User: A glutamate sits on a helix of my target, a putative bacterial pterin-4-alpha-carbinolamine dehydratase. How does this nanobody meet it and the surrounding surface?

Target: MADLIPLAQARCVPRKGSDHKLGEARLAELLPQVPGWELSEGGQALLRTFRFKNYYATMAFVNALAWIAHHEDHHPDLGVHYDRAVVRFSTHDVGGLSENDFICAAKTSALTEQLP

Starting nanobody: EVQLLESGGGEVQPGGSLRLSCAASGFTIGTASVSWYRQAPGKQREWVSTIASDGEIRYAESVKGRFTISRDNAKNTLYLQMSSLRAEDTAVYYCAKLELIPNIRLGRLRYHFYWGQGTLVTVKP

The predicted pose of the binder on its target:
């Protein structure tokens, strides 16, 4: 049932323990669903830079992302600049990437389709 | 240099079986993460199954219990044994290799998918 939901519509759930860390097989499944995101830190994080016309648009995106992070209880690290936001997802409790990182990455990408 | 060539597609009746093959060259299949994907007409390419470099195997929920992924390292070939085929399994099936490319200076791990040309599977209604 939940496996049929598009990634951006899925919900984050608590992930603890190394058995929730994603392996190569799961990465092969998930990476095509988050185009534009890169693996960083030896494959332990997802990273993407979002670019905007001005600071207003950048901060509008950042605030929308904060709402998603609060709602999902899964938060990125952010580098915020005048015309760009550097977004990093990782899951400390598993020592790398979990499904939550991909879910939130997909939701973050979807924001760029909604913002002016 | 990396090449993937699928074969074994064709027409089959519902409930039937097919075995797809993917001949690999330019890399050693037994040390790579290799996958099957499929694309039905008018739909996006969807993941079917993966056998990872460490031997971990995963299947899409829609094919669990009906499809079996395997590889023959001596022949450098990936297989997909399909059984209990249904009309919704009609698609072009692609073999794929995920390559992870380190960029140590930037602390990044770039990735690239190599794709075959595909083999058509048609399950008659």
């Amino acid at each position: 049932m939940a496996d049929l939901i598009p990634l951006a519509q899925a919900r984050c759930v608590p992930r603890k323990g190394s058995d929730h860390k994603l392996g190569e097989a799961r990465l092969a499944e998930l990476l095509p669903q988050v185009p534009g995101w890169e693996l960083s830190e030896g494959g332990q994080a997802l990273l993407r830079t979002f670019r905007f016309k001005n600071y207003y648009a950048t901060m509008a995106f950042v605030n929308a992302l904060a709402w998603i992070a609060h709602h999902e209880d899964h938060h990125p690290d952010l580098g915020v600049h005048y015309d760009r936001a550097v977004v990093r997802f990782s899951t400390h409790d598993v020592g790398g990437l979990s499904e939550n990182d991909f879910i939130c990455a997909a939701k973050t990408s979807a924001l760029t389709e909604q913002l002016p | 240099e990396v090449q993937l060539l699928e074969s074994g597609g064709g027409e089959v009746q519902p409930g039937g079986s097919l075995r797809l093959s993917c001949a690999a060259s330019g890399f050693t299949i037994g040390t790579a993460s290799v996958s099957w994907y499929r694309q039905a007409p008018g739909k996006q390419r969807e993941w079917v199954s993966t056998i990872a470099s460490d031997g971990e195997i995963r299947y899409a929920e829609s094919v669990k219990g009906r499809f079996t992924i395997s590889r023959d390292n001596a022949k450098n070939t990936l297989y997909l044994q399909m059984s209990s085929l249904r009309a919704e399994d009609t698609a072009v099936y692609y073999c794929a290799k995920l390559e992870l490319i380190p960029n140590i200076r930037l602390g990044r791990l770039r990735y690239h998918f190599y794709w075959g040309q595909g083999t058509l599977v048609t399950v008659k209604p």

Expert: That is target E24, numbering each chain sequentially rather than by an antibody scheme. Binder S33 in CDR1 rests against it, and S53 in CDR2 hydrogen-bonds to it. CDR3 covers target A28, L31 and P32 and follows the strand containing E38 and L39. All structures and outcomes here are computed predictions, not measurements. Each candidate is compared with the reference, the best design so far.

User: What about S to K at position 33 with R to S at position 108?

Expert: The candidate ranks worse. Binder S33 touched target E24, and binder R108 formed a salt bridge with target E38. Serine cannot keep that charge pairing, a plausible cost, but the new pose is uncertain and either replacement could be responsible.

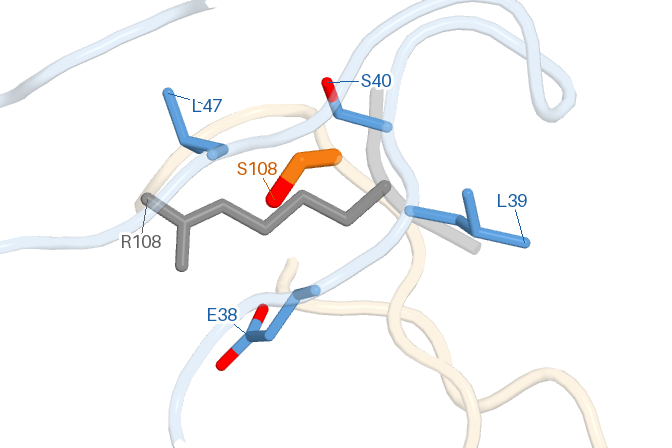
R to S at binder position 108, with the old side chain gray, the new one orange, and target E38, L39, S40 and L47 blue. Dashes in these pictures mark polar contacts in a single prediction; the text follows the consensus of the predictions, so the two can differ.

User: And S to H at position 53?

Expert: Predicted binding is about the same. Serine bonded to target E24 through both backbone and side chain. Histidine cannot be placed reliably, but the serine hydroxyl seems dispensable.

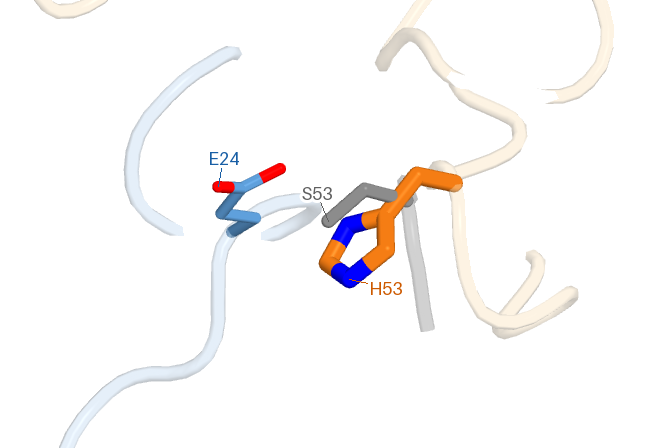
S to H at binder position 53, beside target E24.

User: How does T to I at position 50 fare?

Expert: It is predicted to be harmless, with no gain. This CDR2 threonine lies against target A25. Isoleucine, similarly branched, might do likewise, though its contacts are unresolved.

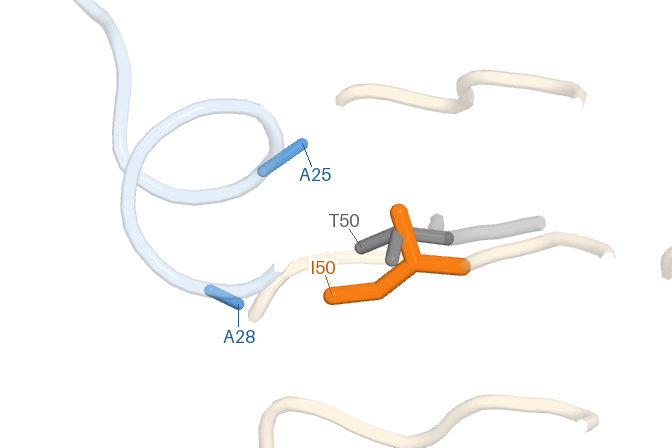
T to I at binder position 50, near target A25 and A28.

User: What does S to V at position 53 do?

Expert: It ranks level with the reference. Valine's placement is unclear, but its side chain cannot hydrogen-bond to target E24, again suggesting that serine's bond adds little.

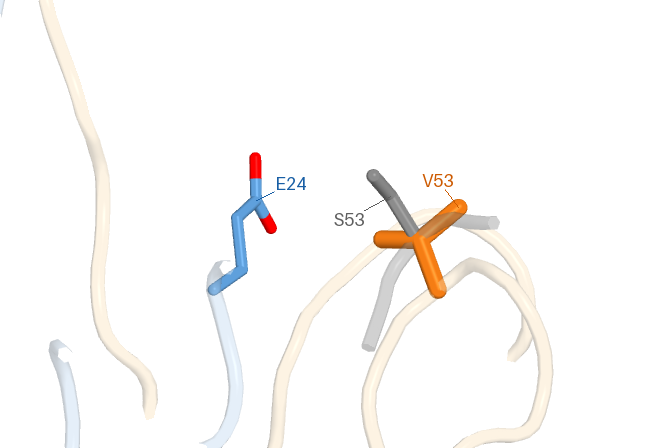
S to V at binder position 53, beside target E24.

User: And Y to R at position 111?

Expert: The ranking hardly moves. This CDR3 tyrosine touched target L31 and bonded to the backbone of target W37. Arginine's contacts are unknown, but the ring appears unnecessary.

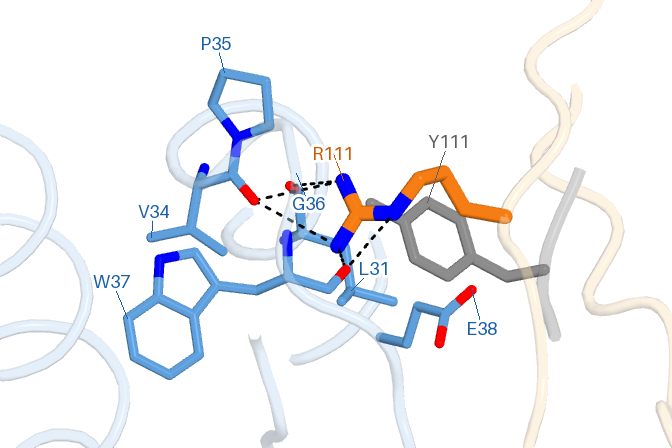
Y to R at binder position 111, near target L31, W37 and E38.

User: What about A to Y at position 52 with R to L at position 108?

Expert: Predicted binding is weaker. Binder A52 sat against target A25, where tyrosine may be too bulky, and leucine cannot form the salt bridge to target E38. No dependable pose supports either inference.

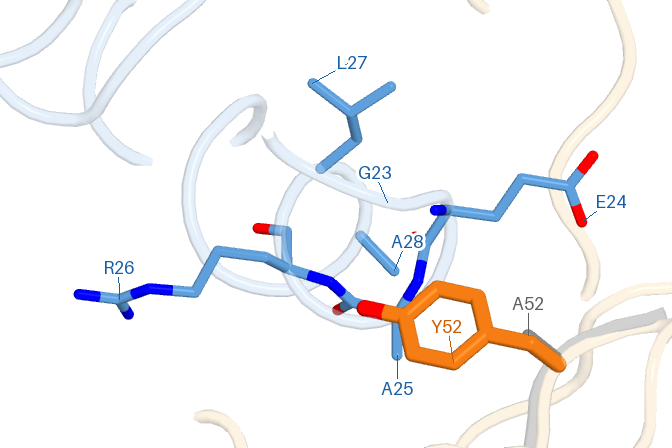
A to Y at binder position 52, laid onto the reference pose near target E24 and A25.

User: How about S to T at position 33?

Expert: This ranks better and becomes the reference. Where serine only touched target E24, threonine hydrogen-bonds to it, and its branch may improve the fit. Binder E56 now meets target A25, and binder R108 and R110 lean on target E38. However, binder Y37 loses target A28 and P32, and binder L98 loses target L31.

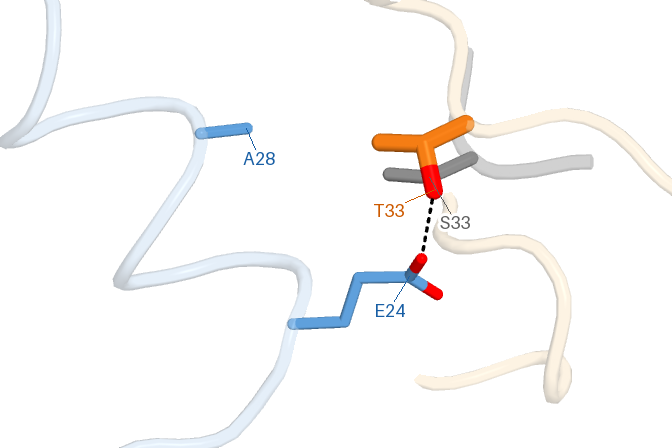
S to T at binder position 33, near target E24 and A28.

User: And A to R at position 52 with L to I at position 109?

Expert: The pair ranks far worse. Binder A52 nestled against target E24 and A25, while binder L109 lay on target L39 and paired with its backbone. Arginine may crowd the helix, or isoleucine disturb that pairing, but the new arrangement is uncertain.

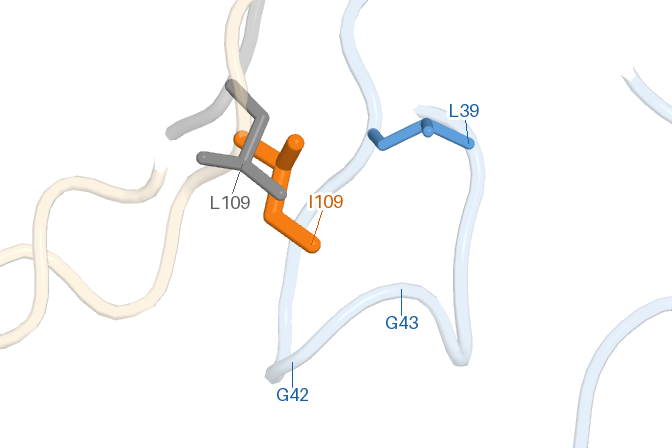
L to I at binder position 109, near target L39, G42 and G43.

User: What about R to Y at position 108 with Y to G at position 111?

Expert: Together they are predicted to be harmful. Binder R108 contacted target E38 and L47, and binder Y111 covered target L31 and P32. No reliable pose emerges, though losing the charge or loosening the loop with glycine could explain the decline.

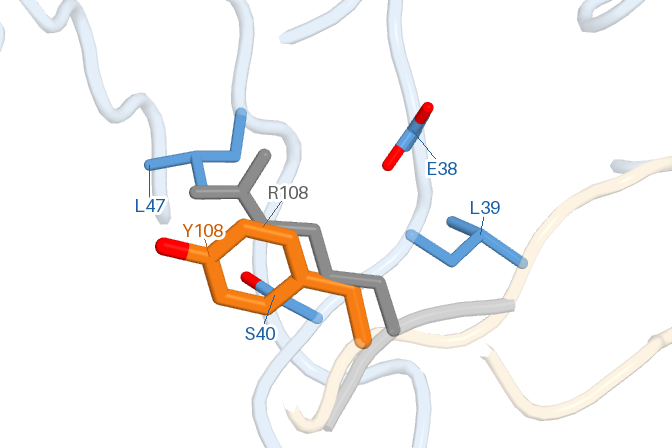
R to Y at binder position 108, near target E38 and L47.

User: And D to G at position 54 with Y to F at position 111?

Expert: Predicted binding is essentially unchanged, so the reference stays. Glycine removes a negative charge near target E24 and bonds to it through the backbone. Phenylalanine still covers target L31 and P32 but loses tyrosine's bond to the L31 backbone. These effects may be small or may cancel.

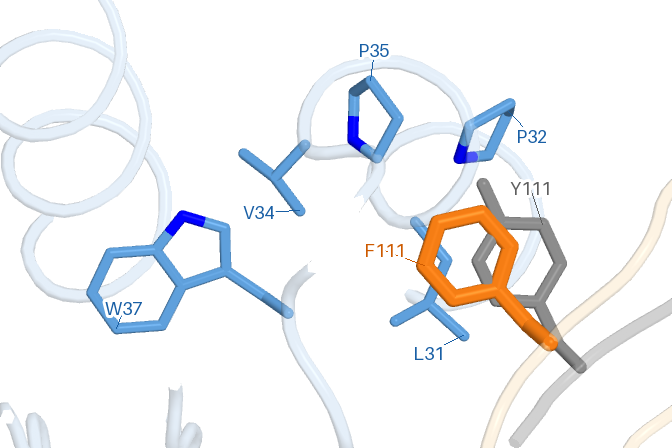
Y to F at binder position 111, near target L31 and P32.

User: How do T to K at position 33 and F to W at position 113 fare?

Expert: Predicted binding is far weaker. Binder T33 bonded to target E24, and binder F113 rested on target P32. Both replacements are larger and may not fit, even though lysine's charge complements glutamate. Their contacts cannot be assigned.

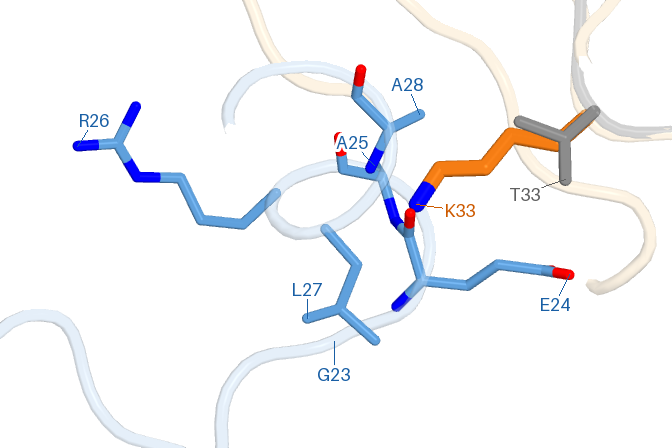
T to K at binder position 33, laid onto the reference pose near target E24 and A28.

User: What about T to V at position 33?

Expert: It ranks about the same, and threonine stays. Valine touches target E24 without a hydrogen bond. Binder Y37 and G107 gain bonds to the target backbone, while binder R108 and R110 lose packing. Since valine matches threonine, their branched shape may matter more than the hydroxyl.

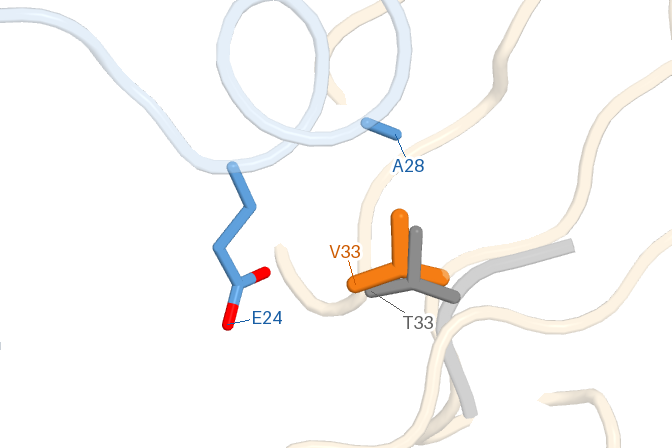
T to V at binder position 33, near target E24 and A28.

User: And S to Y at position 53 with L to F at position 100?

Expert: The pair is predicted to be helpful, and both enter the reference. Tyrosine trades serine's hydrogen bonds for packing against target E24. In CDR3, leucine only grazed target L39, whereas phenylalanine reaches target E24, L31 and L39, plausibly filling space between helix and strand. The pose shifts, restoring binder Y37's contacts while binder R108 and R110 lose packing. Neither replacement can be credited alone.

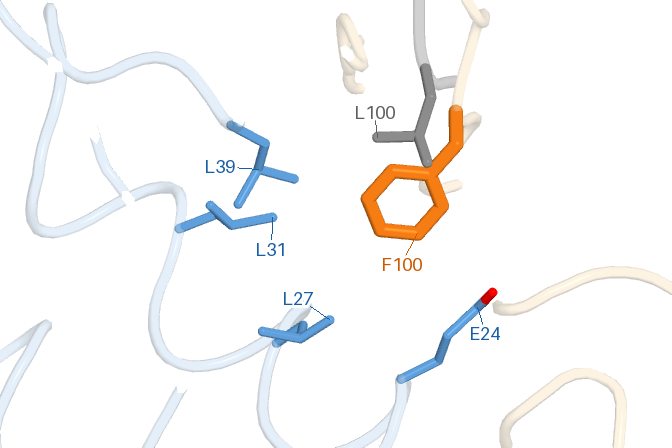
L to F at binder position 100, among target E24, L27, L31 and L39.

User: What about A to I at position 52 with L to S at position 109?

Expert: This candidate ranks far worse. Binder A52 touched target A25, and binder L109 lay against target L39 and G42. Crowding at the helix or lost hydrophobic contact at the strand could be responsible, but the pose is too doubtful to tell.

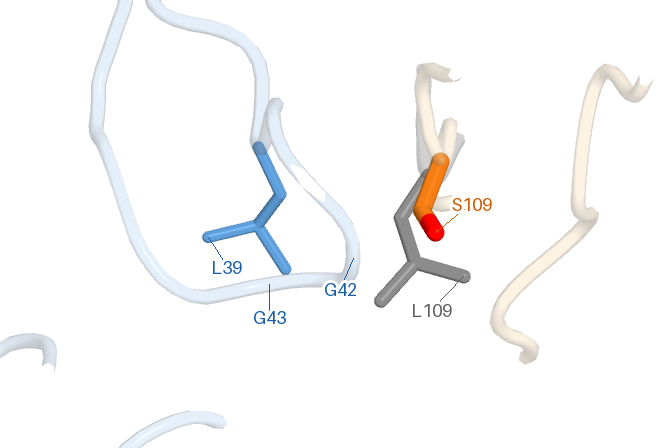
L to S at binder position 109, near target L39, G42 and G43.

User: And R to A at position 58 with F to A at position 100?

Expert: They are predicted to be very harmful. Binder R58 lay along target A25 and R26, and binder F100 spanned helix and strand. The new contacts are unresolved, but lost packing presumably outweighs any relief of repulsion between the two arginines.

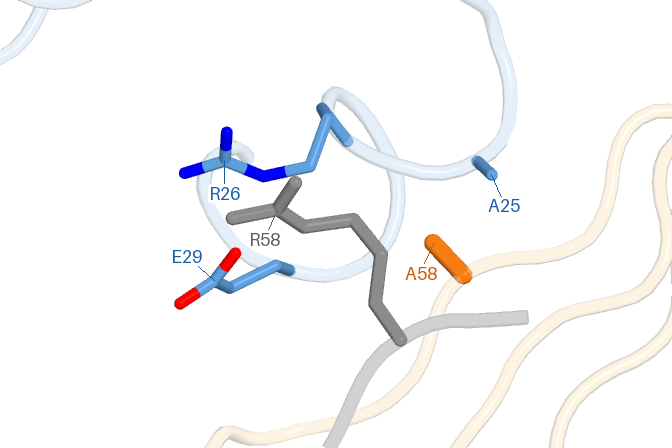
R to A at binder position 58, near target A25, R26 and E29.

User: How about R to P at position 105 with Y to P at position 111?

Expert: Predicted binding is far stronger, making this the reference. Binder position 105 has no lasting target contact before or after. Binder P111 keeps tyrosine's contact with target L31 but not L39. Binder R108 and R110 regain packing on target E38, and R108 on target L47, while binder Y37 leaves target P32. The contacts hardly explain so large a gain. Proline restricts the backbone, so either replacement or both may hold CDR3 in a suitable shape.

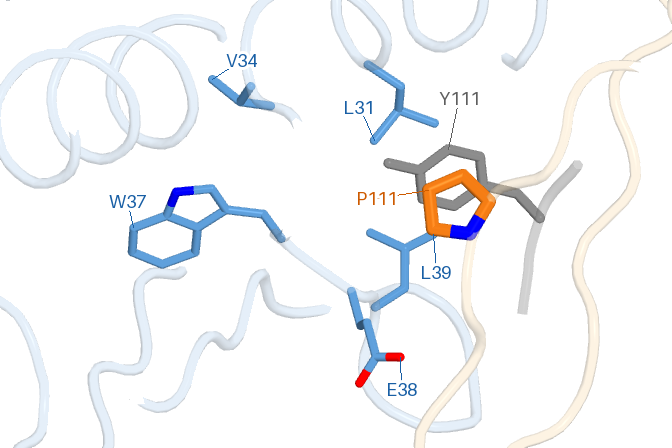
Y to P at binder position 111, near target L31, W37 and L39.

User: Which design is best overall?

Expert: That candidate, carrying T33, Y53, F100, P105 and P111. It ranks far better than the start, with moderate confidence in its predicted interface.

Its sequence: EVQLLESGGGEVQPGGSLRLSCAASGFTIGTATVSWYRQAPGKQREWVSTIAYDGEIRYAESVKGRFTISRDNAKNTLYLQMSSLRAEDTAVYYCAKLEFIPNIPLGRLRPHFYWGQGTLVTVKP

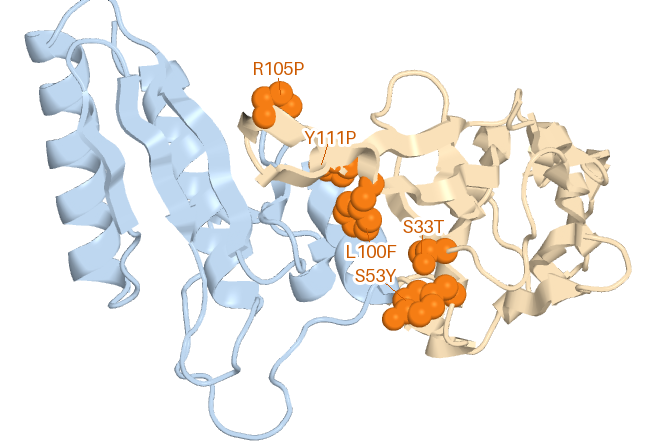
The whole complex, with the target pale blue, the binder pale orange and side chains differing from the start as orange spheres.

User: What does this target want from a binder?

Expert: At the helix, the predictions favor a small branched side chain at binder position 33, facing target E24, while position 53 is tolerant. Evidence from paired replacements also favors alanine at 52 against target A25, and phenylalanine at 100 reaching target L31 and L39.

Along the strand, they favor arginine at binder position 108 opposite target E38, leucine at 109 pairing with target L39, and prolines together at 105 and 111.

They disfavor lysine at binder position 33, bulk at 52, loss of R108 or L109, and trimming 58 and 100 to alanine, though each of these warnings rests on replacements made in pairs.